# Side-chain chemistry at an antibody interface with a clostridial YlxR domain

A surface crowded with lysine and arginine, interrupted by acidic and nonpolar side chains, asks a binder to accommodate charge and shape together. The target here is a YlxR domain-containing protein from Clostridia, and the binder is an antibody Fv. All structures and binding effects described are computed, and none is measured.

Target sequence: MSQKKSSDNFKKPMRRCIGCMESKPKDELVRIAYYEGDLTVDASGRAKGRGVYLCRNAECMELAQKKNALQRNFKTNFDKETINRIFEELRHVE

Starting Fv: VH: QVQLQESGPGLVKPSETLSLTCTVSGYSISDDEEYGWIRQPPGKGLEWIGSIIHVEFTNYNPSLKTRVTISVDTSKNQFSLKLSSVTAADTAVYYCARRGEVLDPDGIPTGIAFDIWGQGTMVTVSS VL: QSALTQPPSASGSPGQSVTISCTGTSSNIGRSYSISWYQQHPGKAPKLMIYEVSKRPSGVPDRFSGSKSGNTASLTVSGLQAEDEADYYCSSPASFLIRVFGGGTKLTVL

Backbone model:
Amino acid sequence: MSQKKSSDNFKKPMRRCIGCMESKPKDELVRIAYYEGDLTVDASGRAKGRGVYLCRNAECMELAQKKNALQRNFKTNFDKETINRIFEELRHVE
Amino acid sequence: QVQLQESGPGLVKPSETLSLTCTVSGYSISDDEEYGWIRQPPGKGLEWIGSIIHVEFTNYNPSLKTRVTISVDTSKNQFSLKLSSVTAADTAVYYCARRGEVLDPDGIPTGIAFDIWGQGTMVTVSS
Amino acid sequence: QSALTQPPSASGSPGQSVTISCTGTSSNIGRSYSISWYQQHPGKAPKLMIYEVSKRPSGVPDRFSGSKSGNTASLTVSGLQAEDEADYYCSSPASFLIRVFGGGTKLTVL
Repeated sequence: MSQKKSSDNFKKPMRRCIGCMESKPKDELVRIAYYEGDLTVDASGRAKGRGVYLCRNAECMELAQKKNALQRNFKTNFDKETINRIFEELRHVE
Repeated sequence: QVQLQESGPGLVKPSETLSLTCTVSGYSISDDEEYGWIRQPPGKGLEWIGSIIHVEFTNYNPSLKTRVTISVDTSKNQFSLKLSSVTAADTAVYYCARRGEVLDPDGIPTGIAFDIWGQGTMVTVSS
Repeated sequence: QSALTQPPSASGSPGQSVTISCTGTSSNIGRSYSISWYQQHPGKAPKLMIYEVSKRPSGVPDRFSGSKSGNTASLTVSGLQAEDEADYYCSSPASFLIRVFGGGTKLTVL
């Protein structure tokens, strides 16, 4: 990312990956949204609710799942079947 | 105030295992922090050896990977380095460090870096 | 898998500005946002001076600044003072959870 001073930060919204914890442009990440009890993999960016972000690679997905990153970030105790479904969906997002 | 302190033998014989411990004080070793080992041969630059994240997820410098093990003992608030089959090329100052969120004065995380370092410990590999 | 290339030395007189480069590849510097710079005085541990390309931790003077263009990150030290004489290292993420350091630059204040 080439830089003019602070204006580059304004032009590319940045989010932190909940897996590797690195800051990246939002368009390099997948959003997972939580709204009224529902977790969704938000490929379009239009899903309701709070969102967290994750890199589009298997290593970050595996790390986030193993460290309970969704549960921690949403402060909600999701059951294992729900978490497994979300990460299976994430592995098929392209 | 968070502090890191390296400990272990300063002299290791060739072909043996170098074993160091880093004691963390002022904070508990936490779920989302990365703790790493970095070394510096005399008169040379810094080399990242490896890190451990969330007390169990390790990543190692590919050039050292087959000889390195990093582990955590949460009950002692320590993490450790083992480097097997050492040679004279492994003579260096060894640092432990935390790669964590850097906070601004308002306590807001604004980035990631090796923000806390131990003082370093010299390890010499010699017959 | 790439080393970050820094000039081995740099120098300036008190009050001048010096820029130290850190050149990598598109797989480390070029795509990374968590680029950092460390100052090391002889016999001491490294100290964080710049993180996230251009941010300063609390207690680091504003005469230290950082930037990045393409595959090259830069540290600029303006208003040079004798205490700035030290070794300087850049660091970047590389592949997944792999960290790399530059070879270091000895800064001499003349």

Numbering runs sequentially along each chain. Binder residues are marked heavy-chain or light-chain, and unmarked residues are the target's. Each mutant is compared with the parent, the best design up to that point.

## The light-chain loops and CDR-H3

The mutant with glycine in place of light-chain Leu97 is predicted to bind far more weakly. In the parent, this CDR-L3 leucine rests against Cys20 and Leu63. The mutant has no reliable pose, plausibly because glycine removes that nonpolar contact and loosens the loop.

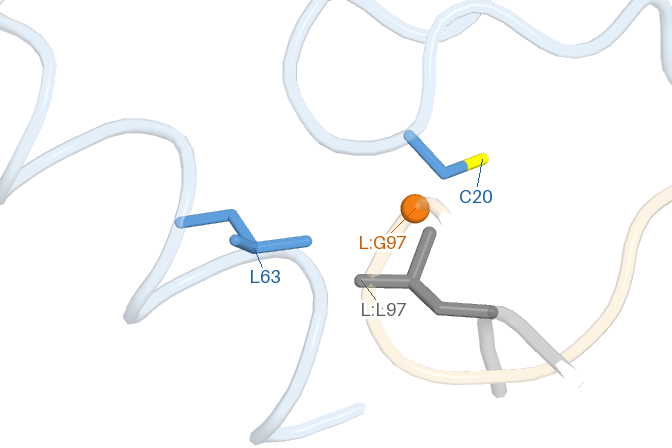
Glycine in place of light-chain Leu97, near Cys20 and Leu63, with the old side chain gray, the new orange and target residues blue. Each close-up shows one of several predicted models, with close polar atoms joined by dashes; the text counts only contacts that most of the models share.

With arginine in place of heavy-chain Glu101, predicted affinity improves. The local chemistry does not explain this, since a salt bridge to Arg16 gives way to contact between like charges. The gain may come from the shifted pose: heavy-chain Glu33 pairs with Arg16, heavy-chain Ile112 meets Met21, and light-chain Glu52 hydrogen-bonds to Ser23. This mutant becomes the parent.

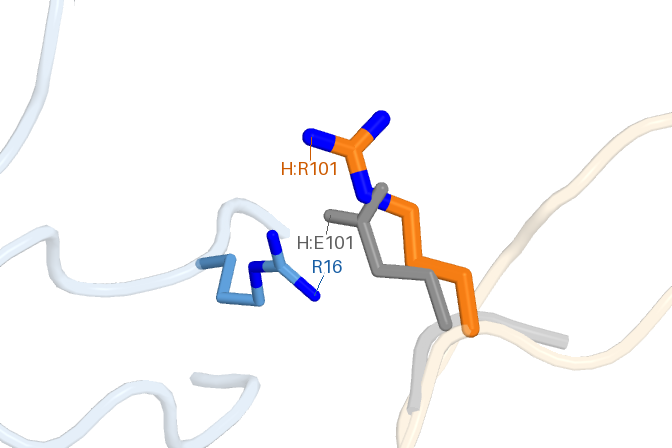
Arginine in place of heavy-chain Glu101, near Arg16.

Given valine in place of light-chain Ser34, the binder is expected to bind much less readily. The CDR-L1 serine hydrogen-bonds to Glu22, whereas valine only leans on Ser23, and light-chain Glu52 loses contact with Met14. The missing hydroxyl probably matters.

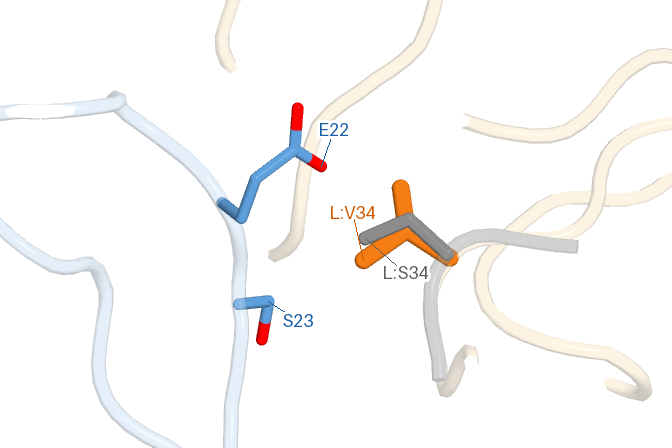
Valine in place of light-chain Ser34, near Glu22 and Ser23.

If isoleucine replaces heavy-chain Phe57, leucine heavy-chain Ile112 and phenylalanine light-chain Leu97, binding is predicted to be far worse. The original residues cover Leu63, Lys66, Lys67, Met21 and Cys20. No dependable pose emerges although all stay hydrophobic, suggesting that shape matters somewhere among them.

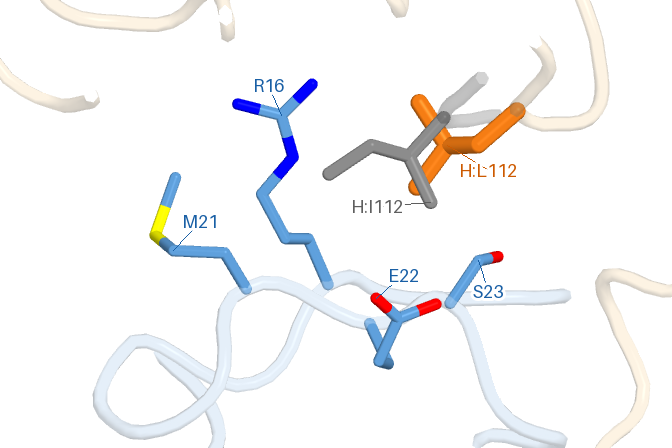
Leucine in place of heavy-chain Ile112, near Arg16, Met21, Glu22 and Ser23.

## The heavy-chain loops and the helical face

The next mutant has heavy-chain aspartates in place of Ser30 and Thr110, proline in place of Asp31 and threonine in place of Ile112. The prediction is enhanced binding. In a shifted pose, heavy-chain Pro31 lies against Arg72, heavy-chain Asp110 grazes Arg16, and heavy-chain Thr112 only brushes Met21 and Glu22; heavy-chain Asp30 has no steady partner.

Elsewhere, heavy-chain Asp32 gains a salt bridge to Arg72, heavy-chain Ile53 reaches Leu63, and heavy-chain His54 hydrogen-bonds to the Lys66 backbone. These gains apparently outweigh losses that include heavy-chain Glu33's pairing with Arg16. The whole set is carried forward.

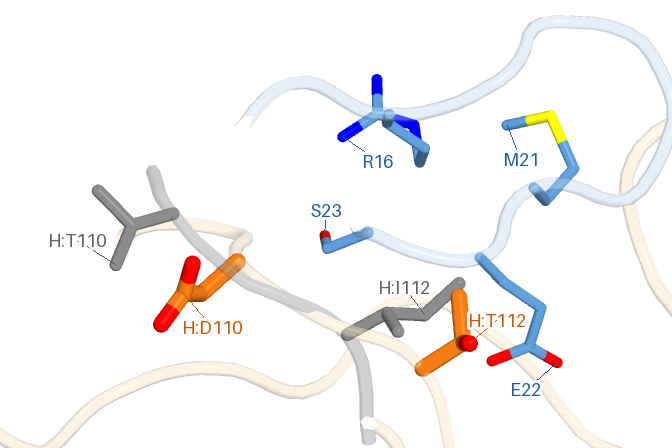
Threonine in place of heavy-chain Ile112 and aspartate in place of heavy-chain Thr110, near Arg16, Met21, Glu22 and Ser23.

Modeled together, glutamate in place of heavy-chain His54, glycine in place of heavy-chain Asn59 and lysine in place of light-chain Pro93 appear to enhance binding. The histidine's contacts with Lys66 and Lys67 vanish, but heavy-chain Val55 now lies against both. The new lysine reaches the oppositely charged Glu22, though it also nears Lys24; neither glutamate nor glycine engages steadily. Credit cannot be divided, and this mutant becomes the parent.

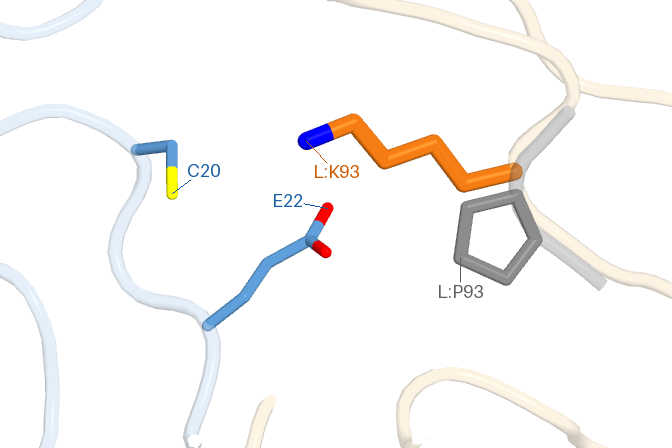
Lysine in place of light-chain Pro93, near Cys20 and Glu22.

The mutant with arginine in place of heavy-chain Asp32 is predicted to bind far more weakly. The aspartate touches Met21 and forms salt bridges with Lys67 and Arg72. Arginine holds no steady contact, and heavy-chain Pro31 and Val55 also lose contacts, consistent with repulsion from this basic patch.

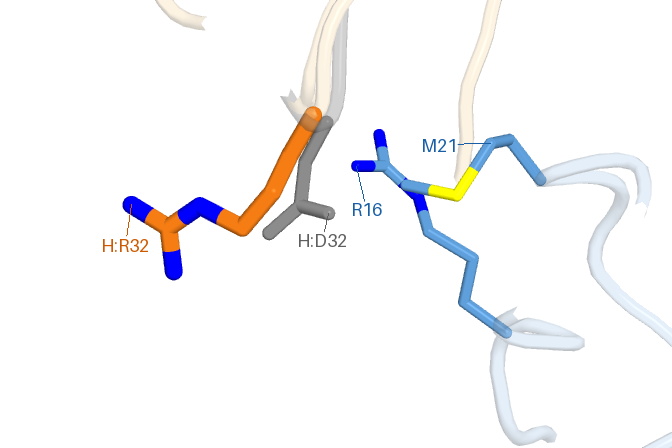
Arginine in place of heavy-chain Asp32, near Arg16 and Met21.

With leucine, histidine and glutamine in place of heavy-chain Asp32, Phe57 and Asp110, and tyrosine in place of light-chain Phe96, predicted affinity falls sharply. No trustworthy pose results. The substitutions remove acids paired with Lys67, Arg72 and Arg16, and add polarity to rings beside Leu63; any could contribute.

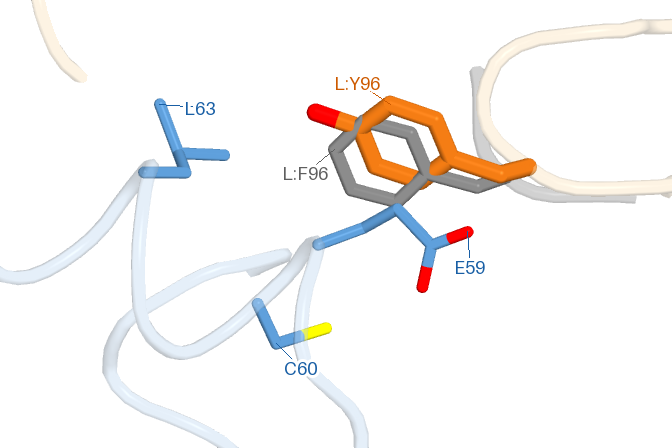
Tyrosine in place of light-chain Phe96, near Glu59, Cys60 and Leu63.

With aspartate restored in place of heavy-chain Pro31, the binder is expected to bind much less readily. A backbone hydrogen bond to Arg72 replaces proline's packing there. The pose shifts, and despite new contacts from heavy-chain Glu33 and Glu54, heavy-chain Asp32 loses its salt bridges and heavy-chain Ile53 leaves Leu63. Proline may hold CDR-H1 in a shape that positions the neighboring acid.

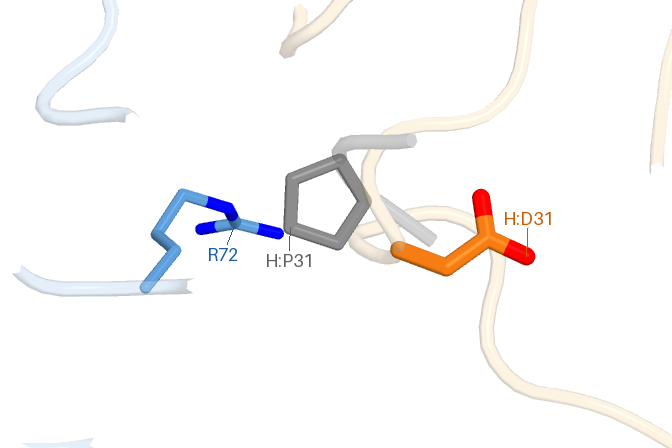
Aspartate in place of heavy-chain Pro31, near Arg72.

If isoleucine and asparagine replace heavy-chain Pro31 and Thr112, and aspartate and arginine replace light-chain Asn28 and Lys93, binding is predicted to be far worse. Isoleucine reaches Lys67 as well as Arg72, asparagine skims Arg16 and Met21, aspartate stays unengaged, and arginine keeps lysine's contacts. Heavy-chain Asp110 loses its backbone hydrogen bond to Arg16, but the contacts hardly explain so large a decline.

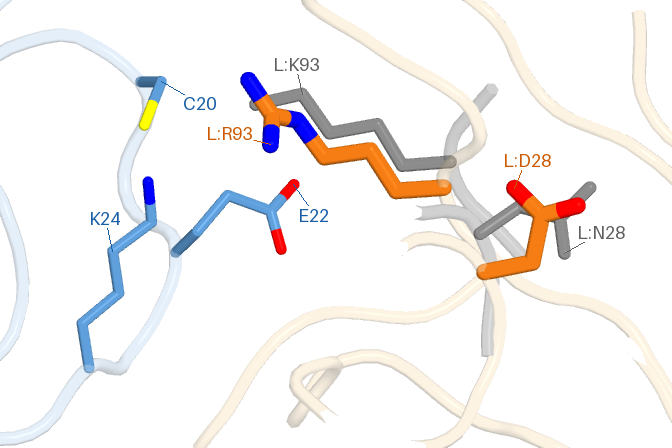
Arginine in place of light-chain Lys93 and aspartate in place of light-chain Asn28, with Cys20, Glu22 and Lys24.

## The aromatic contacts and the target's strands

For alanine, tryptophan and aspartate in place of heavy-chain Pro31, Phe57 and Gly111, with asparagine in place of light-chain Lys93, the prediction is greatly reduced binding. The complex cannot be placed reliably. Tryptophan might crowd Glu62, Leu63 and Lys66, where phenylalanine fits, but the other substitutions alter positions facing Arg72, Arg16 and Glu22.

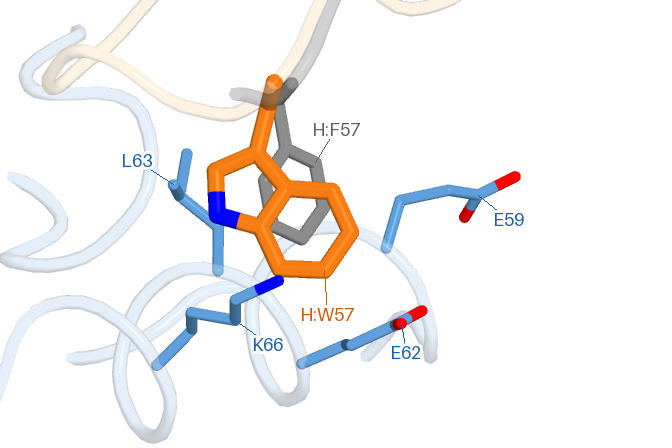
Tryptophan in place of heavy-chain Phe57, near Glu59, Glu62, Leu63 and Lys66.

In the model, alanine and asparagine in place of heavy-chain Ile53 and Arg101, with aspartate in place of light-chain Tyr33, appear to impair binding severely. The parent residues rest on Leu63, on Arg16, and across Met14, Lys24 and Pro25, respectively. Each replacement is smaller, so lost packing may explain the absence of a credible pose.

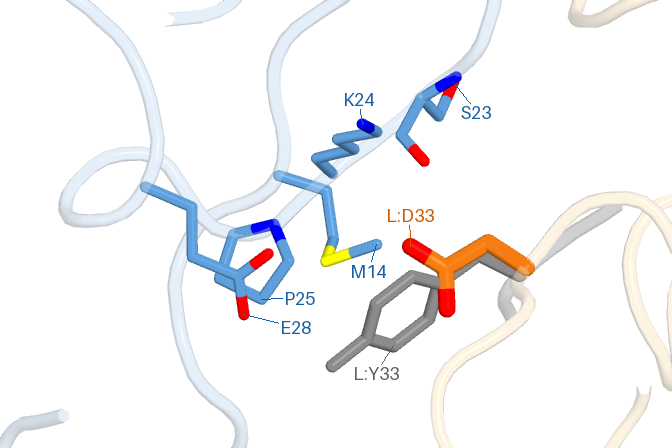
Aspartate in place of light-chain Tyr33, near Met14, Ser23, Lys24, Pro25 and Glu28.

The mutant with tyrosine and aspartate in place of heavy-chain Val55 and Arg101, and arginine in place of light-chain Lys93, is predicted to bind far more weakly. The new aspartate and arginine form salt bridges with Arg16 and Glu22, but tyrosine lacks valine's contacts with Lys66 and Lys67. As the pose shifts, heavy-chain Asp110 releases Arg16, heavy-chain Pro31 leaves Arg72, and heavy-chain Glu34 nears the like-charged Glu22. The new ion pairs apparently cannot compensate.

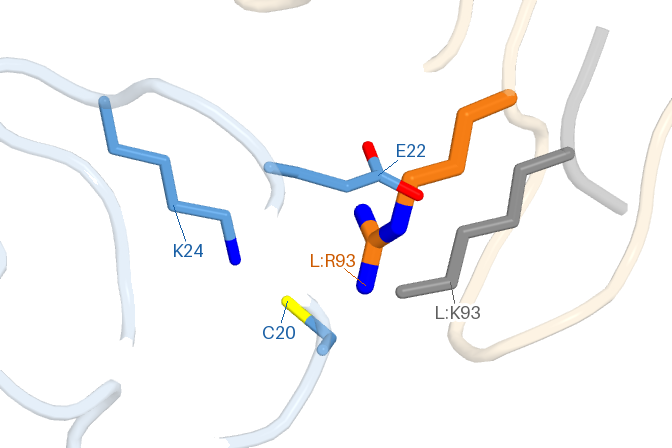
Arginine in place of light-chain Lys93, near Cys20, Glu22 and Lys24.

With tryptophan in place of heavy-chain Gly111, and leucine and arginine in place of light-chain Tyr33 and Lys93, predicted affinity drops steeply. The pose is unresolved. Tryptophan may not fit where glycine skirts Arg16, and leucine lacks the flat ring that covers Met14 and Pro25.

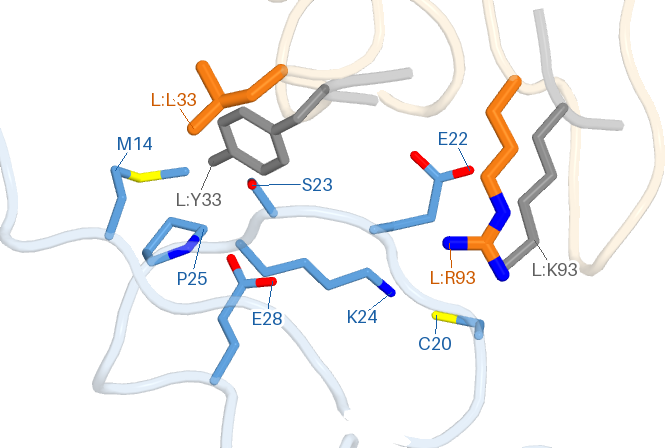
Leucine in place of light-chain Tyr33 and arginine in place of light-chain Lys93, near Met14, Glu22, Lys24 and Pro25.

Given asparagine, glutamate and aspartate in place of heavy-chain Phe57, Asp110 and Gly111, the binder is expected to bind much less readily. No convincing pose is found. Losing the ring on Leu63 and reshaping the loop beside Arg16 are both plausible causes.

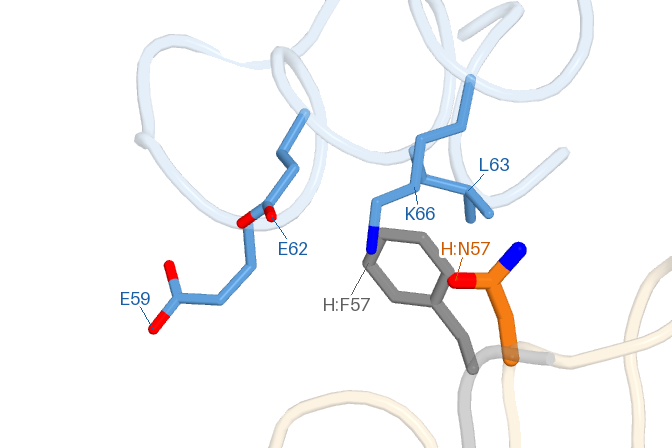
Asparagine in place of heavy-chain Phe57, near Glu59, Glu62, Leu63 and Lys66.

If glutamate alone replaces heavy-chain Gly111, binding is predicted to be far worse. Where glycine makes only glancing contact, glutamate pairs with Arg16 and hydrogen-bonds to Ser23. However, heavy-chain Asp110 and light-chain Glu52 lose their salt bridges to Arg16, and light-chain Ser34 releases Glu22. Since tryptophan and aspartate also appear here only in disfavored mutants, any side chain may disturb this network.

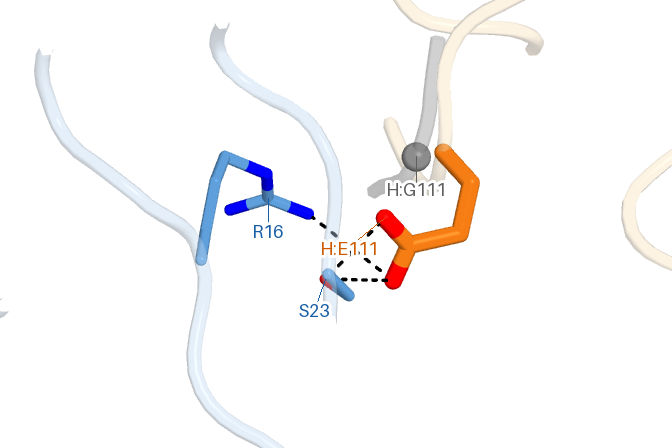
Glutamate in place of heavy-chain Gly111, near Arg16 and Ser23.

For asparagine and isoleucine in place of heavy-chain Phe57 and Arg99, with phenylalanine in place of light-chain Tyr33, the prediction is greatly reduced binding. The substitutions remove a ring from Leu63, a positive charge near Glu22 and the tyrosine's hydroxyl. Without a reliable pose, their effects remain inseparable.

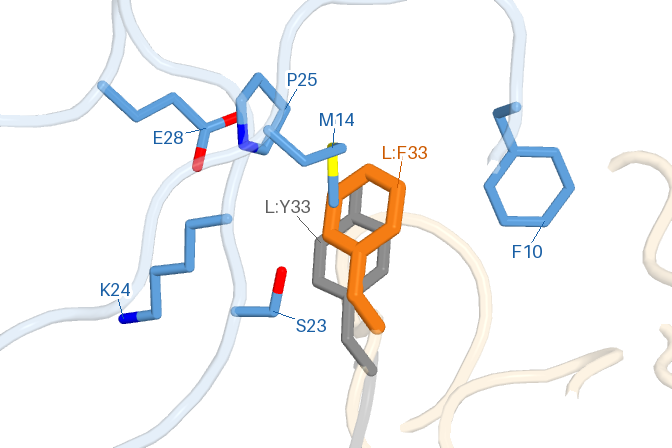
Phenylalanine in place of light-chain Tyr33, near Met14, Lys24, Pro25 and Glu28.

Modeled alone, arginine in place of light-chain Lys93 appears to leave binding essentially unaffected. Both basic side chains lie against Glu22 and near Lys24, and the parent is retained. Earlier declines involving this substitution therefore probably stem from its companions.

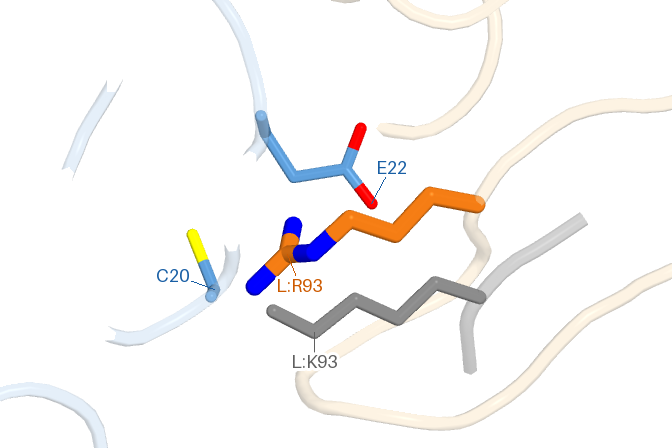
Arginine in place of light-chain Lys93, near Cys20 and Glu22.

## The assembled interface

The best design carries heavy-chain Asp30, Pro31, Glu54, Gly59, Arg101, Asp110 and Thr112, with light-chain Lys93. Its interface is modeled with confidence, and it is predicted to bind far better than the starting Fv.

Final Fv: VH: QVQLQESGPGLVKPSETLSLTCTVSGYSIDPDEEYGWIRQPPGKGLEWIGSIIEVEFTGYNPSLKTRVTISVDTSKNQFSLKLSSVTAADTAVYYCARRGRVLDPDGIPDGTAFDIWGQGTMVTVSS VL: QSALTQPPSASGSPGQSVTISCTGTSSNIGRSYSISWYQQHPGKAPKLMIYEVSKRPSGVPDRFSGSKSGNTASLTVSGLQAEDEADYYCSSKASFLIRVFGGGTKLTVL

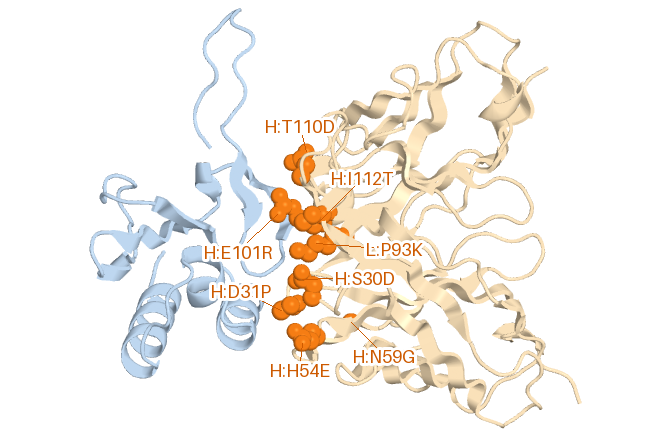
The final complex, with the target pale blue, the binder pale orange and side chains differing from the start as orange spheres.

The predictions favor precisely placed acids: heavy-chain Asp32 against Lys67 and Arg72, supported by heavy-chain Pro31, and heavy-chain Asp110 and light-chain Glu52 against Arg16. Beside Arg16 they also favor heavy-chain Gly111 and, despite its charge, heavy-chain Arg101. Glu22 is best served by the hydroxyl of light-chain Ser34 and by basic groups, namely light-chain Arg99 and either lysine or arginine at light-chain position 93.

Around Leu63 and Lys66, the favored surface is nonpolar: heavy-chain Ile53, Val55 and Phe57, with light-chain Phe96 and Leu97. Light-chain Tyr33 covers Met14 and Pro25. Of these, only light-chain Leu97 is varied alone, so the individual requirements are less certain.

The predictions disfavor a positive charge at heavy-chain position 32, stripping the side chain from light-chain position 97, and adding salt bridges at the expense of established contacts.